A binder that lies across a beta sheet faces an awkward chemical problem. Exposed hydrophobic side chains sit among charged groups and polar backbone atoms, and any polar group that loses its water needs a new partner. The site here, on the HutD protein from Pectinatus, presents this mixture to a helical minibinder of 93 residues.

Target sequence: MSAKIISAAECPVAEWGGGTTTQLYIWPHNSQYKDRSFKLRLSSATVTTNVSQFTELTGIDRILMSLDNVITLIHNGQETIKLMPFTAHFFDGADKTISYGCCTDFNVMLKHGAYKNAELFTDDSKNFVLETDCDYFIYVVAGKYKIVDGCKELTLCAGKLLHLDGHSASTVISTVESAKIVICKIEW

Starting binder: LEELIEELRDFADTLASDFRFRFRRLREGGASSEELQQLAESLRRVVHSRFDQFEEYARARLSDEEEAQQLQALIDQAKAAVLELVDRLAAEN

Predicted starting complex, target first:
């Protein structure tokens, strides 16, 4: 199992008129958000304005989760979504989306057609089964998260992103100390 | 109770929106019947999991057993409606 830890405090931060966005992960690693050359981008934003409009991202599928507050999204002036915290919402990046409410969020951007399936969820299970051909990203929102992979122990504080990849067989990871986490699973 | 009923509606509406999007994108990509059925099976599992989570959330917030049973009936109805939507979306042309 290959495990990499990414610290949000060391990640690039973009300031915009209604908040900040921290880019936690981008793949391919040499790709860029501005030219849409990525296949996967993970980010967390702090939205400090009560009303904001999302950048329209043609060809990108999005998954959004609020990490603290209820927010309301309006897509294309027609569809209204009241999004509860820690609930994943899938939508078209090309939508004209207006967001109401301040929050901290977790955002997954995926190039349409570049993946088979994606999930974003919370989990307090004692054991994780890591499937072959999947990437798992675990973001610690609050608390101290401890896991064991056989005899190897990993401890992550809030603001850490754990990337698990590169395995050829199912692996079981045991949770020793649970925390408030968000899990992104990508099947390619 | 009334607040939880409204939350149930919002919860179910979000699932419906997500599922319509997922099927639309898969069809735009030229999905086969088998791929559409695979998505439907995956989404049925999501429905069961998400409604189990909502049931736990709701039960923690209701102490009156009669109100809990009333809400459970509404949850069951909403779950059935969302499952029917998945079946309908998988069958659309």
């Amino acid at each position: 199992m290959s495990a990499k830890i990414i610290s949000a405090a060391e990640c690039p931060v973009a300031e915009w008129g209604g908040g900040t966005t921290t880019q936690l992960y981008i793949w391919p690693h040499n790709s860029q958000y501005k030219d849409r050359s990525f296949k996967l981008r993970l980010s967390s934003a702090t939205v400090t304005t009560n009303v904001s409009q999302f950048t329209e991202l043609t060809g990108i599928d999005r998954i959004l989760m609020s990490l603290d507050n209820v927010i309301t999204l309006i897509h294309n002036g027609q569809e209204t979504i009241k999004l509860m915290p820690f609930t994943a919402h899938f939508f078209d990046g090309a939508d004209k989306t207006i967001s109401y409410g301040c929050c901290t969020d977790f955002n997954v951007m995926l190039k349409h057609g570049a993946y088979k399936n994606a999930e974003l969820f919370t989990d307090d299970s004692k054991n994780f089964v890591l499937e072959t051909d999947c990437d798992y990203f675990i973001y610690v929102v609050a608390g101290k998260y401890k896991i064991v992979d056989g005899c190897k122990e990993l401890t992550l504080c809030a603001g850490k992103l754990l990337h698990l990849d590169g395995h050829s067989a199912s692996t079981v990871i045991s949770t020793v100390e649970s925390a408030k986490i968000v899990i992104c699973k990508i099947e390619w | 109770l009334e607040e939880l009923i409204e939350e149930l509606r919002d919860f179910a509406d979000t699932l419906a929106s997500d599922f319509r999007f997922r099927f639309r994108r898969l069809r735009e990509g030229g999905a086969s019947s088998e791929e559409l059925q695979q998505l439907a099976e995956s989404l049925r599992r999501v429905v069961h999991s998400r409604f189990d989570q909502f049931e736990e959330y709701a039960r923690a917030r209701l102490s009156d057993e009669e109100e809990a049973q009333q809400l459970q009936a509404l949850i069951d109805q909403a779950k059935a409606a969302v499952l029917e939507l998945v079946d309908r979306l998988a069958a659309e042309n």

Every structure and binding verdict below comes from computation, with nothing measured in a lab.

At the start, the binder's first helix runs along the target's strands. Binder D10 forms a salt bridge with target K82, binder T14 rests against target I81 and H89, and binder S17 hydrogen bonds to target E79. Further along, binder D18, F21 and R22 gather around target F90, while binder R25 pairs with the target's D61 and D92. In each round, a script mutates the best design so far, and the result is compared with that design. Mutation positions always refer to the binder.

What does R to K at position 24 do? Predicted binding is essentially unchanged, so the starting design stays. Neither side chain makes a lasting contact with the target from this spot on the first helix, and the swap preserves the positive charge.

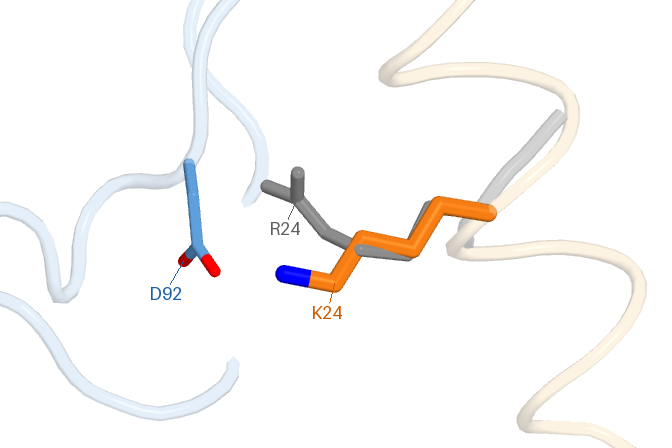
R to K at position 24 with target D92, showing the old side chain in gray, the new one in orange and the target residue in blue. In every panel, a dashed line is a polar contact in that particular model; a bond that most other predictions lack is treated as absent in the text.

How about R to A at position 25 with R to F at position 50? This is a poorer predicted binder, and it is dropped. Alanine cannot reproduce binder R25's salt bridges to target D61 and D92, while R50, on the binder's second helix, only grazes target T87, A88 and L120 to begin with. Lost charge pairing is a plausible cause, but the variant cannot be placed reliably on the target, and neither mutation is tested alone.

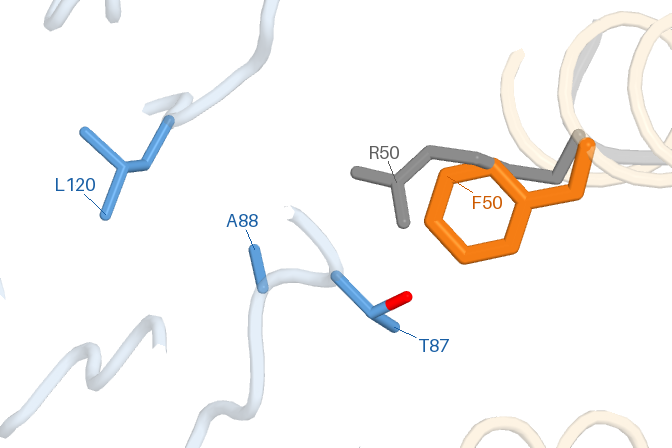
R to F at position 50, with the variant overlaid on the earlier design's pose beside target T87, A88 and L120.

What follows from D to A at position 10 with Q to E at position 38? The pair is expected to help greatly, and it becomes the best design so far. Binder A10 gives up the salt bridge to target K82 but still touches that residue and now meets target M84, a reasonable neighbor for a methyl group. Position 38, on the second helix, has no stable contact before or after. These modest changes do not readily explain so large a gain, and the credit cannot be divided.

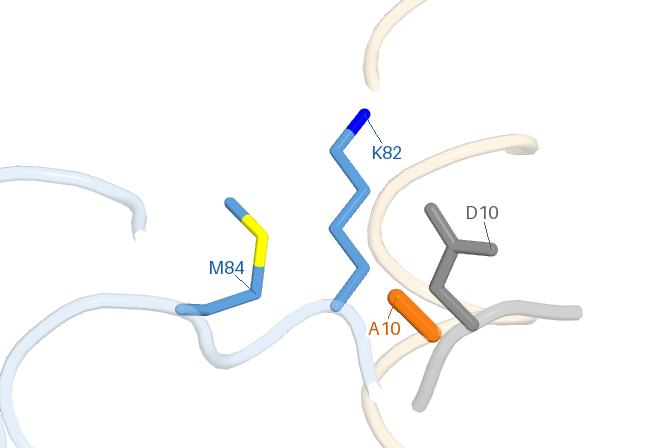
D to A at position 10, with target K82 and M84.

What happens with D to N at position 18? The result is a far better predicted binder, and the mutation is carried forward. Like aspartate, asparagine sits against target H89 and F90 and hydrogen bonds to H89 and the F90 backbone. It adds a hydrogen bond to the backbone of target A88, and binder R22 gains a salt bridge with target E119.

Because this mutation comes alone, it earns the credit. The likely reason is that an amide can both donate and accept hydrogen bonds, matching the carbonyl and NH groups of an exposed backbone. A charged aspartate can only accept, and it costs more to strip of water.

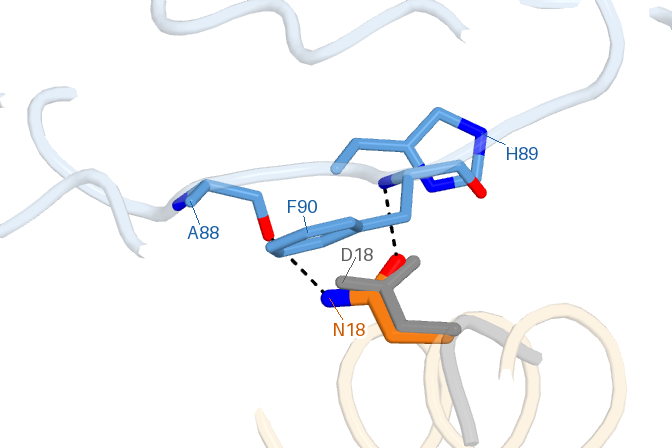
D to N at position 18, with target A88, H89 and F90.

Where does N to E at position 18 lead, alongside E to P at position 56? This design is expected to be a much weaker binder and is set aside. Glutamate still touches target F90 but makes none of asparagine's hydrogen bonds, and binder R22 loses its pairing with target E119. The longer, charged side chain probably fits poorly. Proline removes a negative charge near target D124, but it may also distort the second helix, so either mutation could contribute.

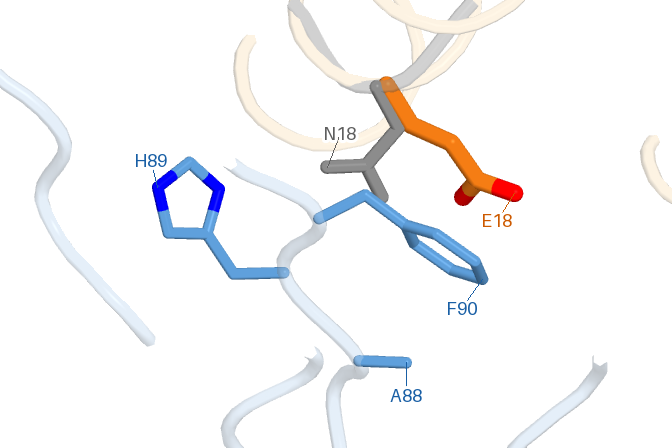
N to E at position 18, with target A88, H89 and F90.

And A to D at position 10 with S to R at position 33? Predicted binding holds level, so neither is adopted. The restored aspartate touches target K82, now without a salt bridge, and loses target M84. Position 33, on the second helix, has no lasting contact either way. Unless the mutations offset each other, alanine at position 10 is dispensable in this background, which cautions against crediting it alone for the earlier gain.

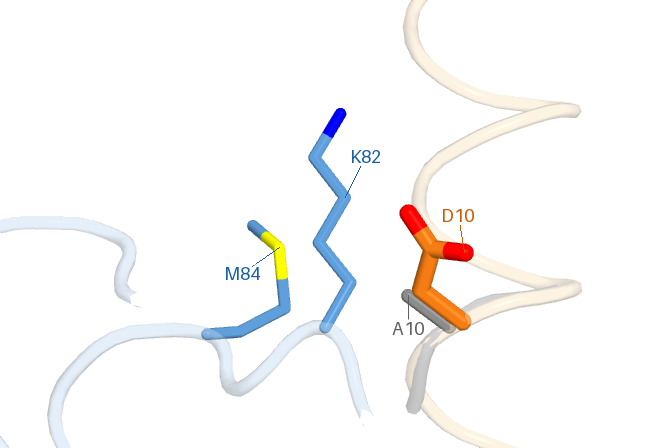
A to D at position 10, with target K82 and M84.

What comes of S to G at position 17 with R to S at position 22? Together they are expected to hurt badly, and both are discarded. Glycine loses the hydrogen bond to target E79. Binder R22 lies against target F90 and bonds with target N117, E119 and the A118 backbone, whereas serine merely brushes F90 and N117. Binder N18 also loses its hydrogen bond to target H89. The thinner polar network probably matters, and glycine may loosen the first helix too.

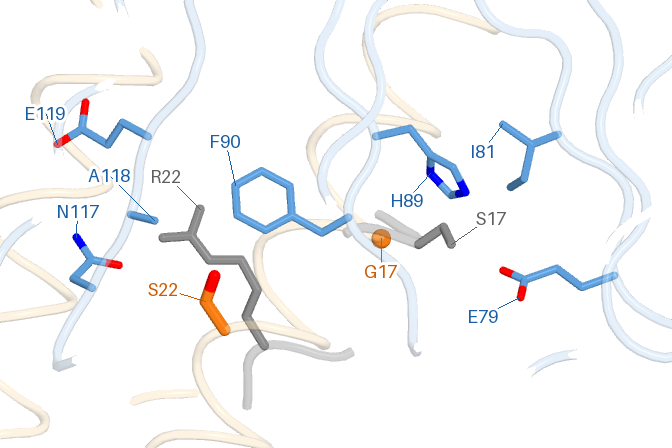
R to S at position 22 and S to G at position 17, with target E79, I81, H89, F90, N117, A118 and E119.

How does the design respond to F to S at position 21 with R to W at position 50? It becomes a far poorer predicted binder, and the best design so far stands. Binder F21 covers target D61, F90, F91 and D92, a patch that serine fails to engage. At position 50, tryptophan trades arginine's contact with target F121 for target T87, A88 and a hydrogen bond to the L120 backbone. The whole binder shifts, rearranging contacts around target M84 and T87. The F21 ring may be an anchor, though the bulky tryptophan could also drive the move.

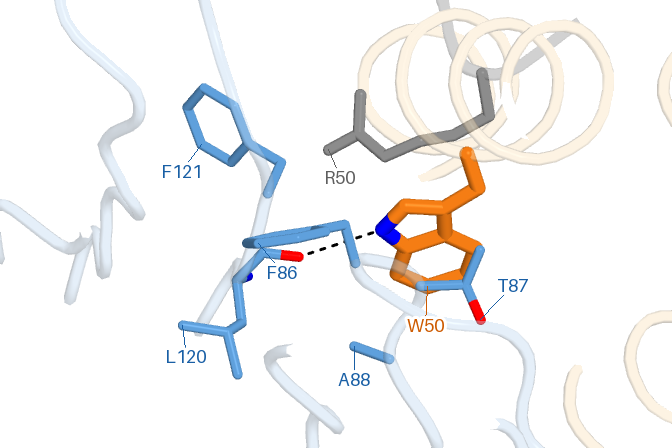
R to W at position 50, with target F86, T87, A88, L120 and F121.

What about F to V at position 19 with S to R at position 42? This is a better predicted binder, and both mutations are kept. From the second helix, serine only skims target N117 and E119. Arginine reaches further, lying against target N117, hydrogen bonding to it and forming a salt bridge with target E187. Binder F11 also picks up target T87. The added reach is a tempting explanation, but position 19, despite having no stable target contact, could affect how the first helix settles.

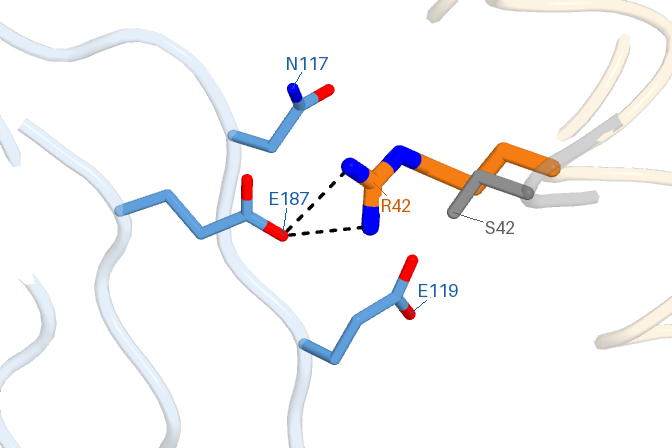
S to R at position 42, with target N117, E119 and E187.

What is the effect of A to Q at position 10 with V to Y at position 46? The pair is expected to hurt and is left behind. Glutamine touches target K82 and M84, as alanine does. On the second helix, position 46 exchanges a glancing contact with target E119 for equally faint ones with target A88 and F90. The clearer loss is at binder R22, which lets go of target E119 and the A118 backbone, perhaps because the larger tyrosine disturbs its surroundings.

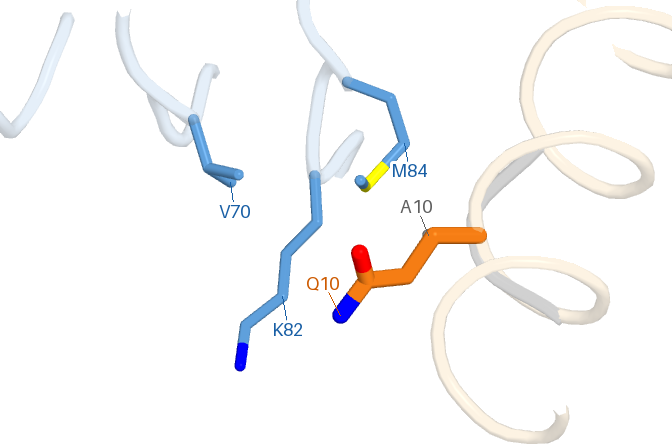
A to Q at position 10, with target V70, K82 and M84.

How do E to Q at position 7 and N to L at position 18 fare? They give a far poorer predicted binder, and neither is kept. Position 7, early in the first helix, touches target M84 in both forms. Leucine is close to asparagine in size and still meets target F90, but its side chain cannot hydrogen bond, which is the likelier problem. Binder F11 also loses target T87, and binder R22 loses target A118 and E119.

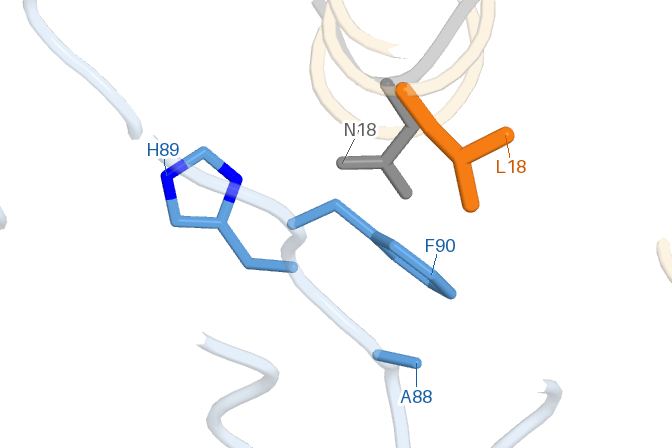
N to L at position 18, with target A88, H89 and F90.

What if N to L at position 18 comes with R to Y at position 24 instead? Again the design is expected to be a much weaker binder and is dropped. Position 24 gives up only a marginal contact with target D92, while the losses at binder positions 11, 18 and 22 repeat. Seeing the same damage with a different companion mutation points strongly to leucine.

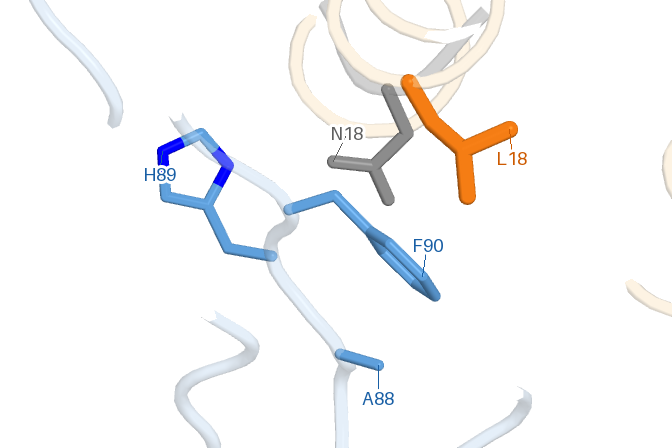
N to L at position 18 in this round, with target A88, H89 and F90.

What do E to N at position 7 and F to Y at position 21 bring? There is no appreciable change in predicted binding, so the best design so far remains. Binder N7 keeps the contact with target M84. Tyrosine covers the same patch as phenylalanine and adds a hydrogen bond to target D61, while binder R25 gains one to target H112. The ring seems to be what counts, with the new bonds perhaps only repaying the cost of displacing water.

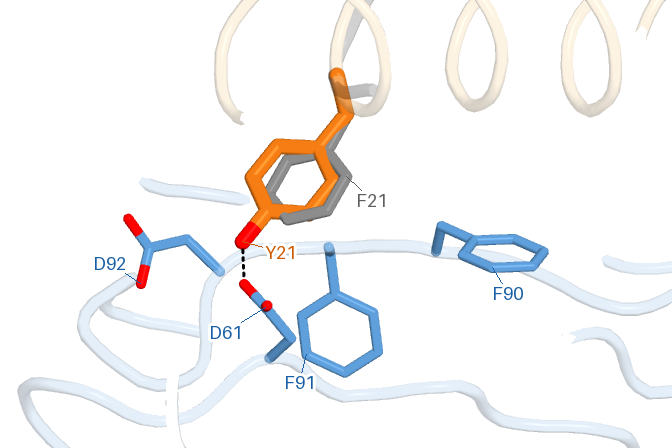
F to Y at position 21, with target D61, F90, F91 and D92.

How does R to L at position 42 play out on its own? Predicted binding is about the same, and arginine stays. Leucine still rests against target N117, without the hydrogen bond or the salt bridge to target E187. Those polar interactions therefore look optional. If this position contributes, it may simply need a side chain large enough to lie against the target.

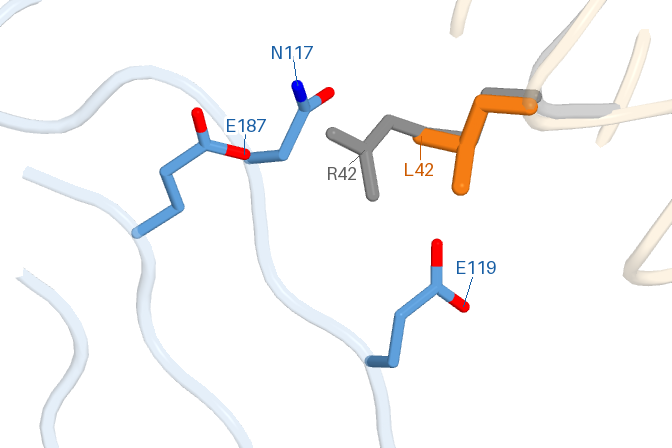
R to L at position 42, with target N117, E119 and E187.

What results from N to Y at position 18 with Q to H at position 53? The combination is expected to hurt severely and is not adopted. Tyrosine touches target F90 but loses asparagine's hydrogen bonds, and binder T14 parts from target I81 and H89, suggesting that the ring is too bulky here. On the second helix, histidine loses glutamine's hydrogen bond to the backbone of target T122. Binder E28 also ends up near the like charge of target D92. Both mutations may share the blame.

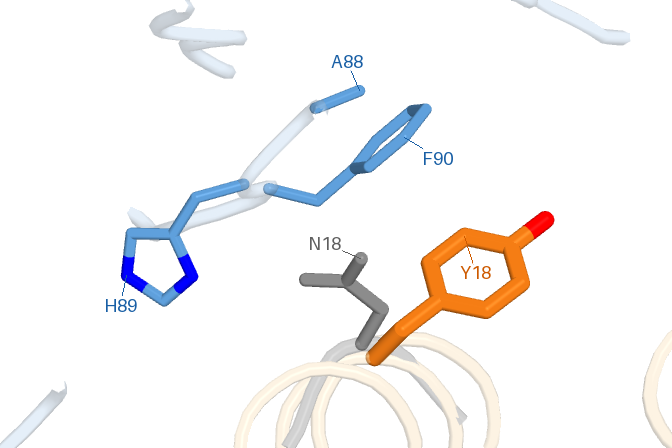
N to Y at position 18, with target A88, H89 and F90.

The best design overall carries D to A at position 10, D to N at position 18, F to V at position 19, Q to E at position 38 and S to R at position 42. It is a far better predicted binder than the start, with a confidently modelled interface.

Final sequence: LEELIEELRAFADTLASNVRFRFRRLREGGASSEELQELAERLRRVVHSRFDQFEEYARARLSDEEEAQQLQALIDQAKAAVLELVDRLAAEN

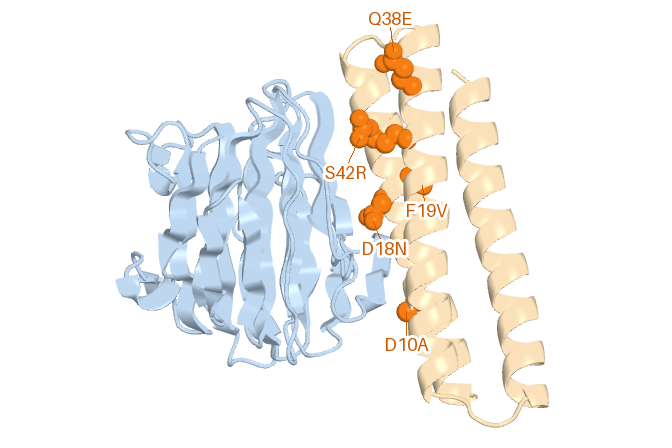
The final complex, with the target in pale blue, the binder in pale orange and the side chains that differ from the start as orange spheres.

Above all, the predictions favor asparagine at binder position 18, where a compact, neutral amide can hydrogen bond with target H89 and the backbone of A88 and F90. Beside it they favor an aromatic ring at position 21, either phenylalanine or tyrosine, and arginines at positions 22 and 25 to reach the target's E119, D61 and D92. The evidence for these neighbors comes from paired mutations, so it is less direct. Binder T14, S17, R50 and Q53 supply supporting contacts whose individual worth is untested.

The edges look more forgiving: position 42 takes arginine or leucine against target N117, position 10 tolerates alanine or aspartate, and position 7 tolerates glutamate or asparagine. The predictions argue against acidic, purely hydrophobic or bulky aromatic side chains at position 18, against shrinking positions 21, 22 or 25, and, more tentatively, against glycine or proline within the helices.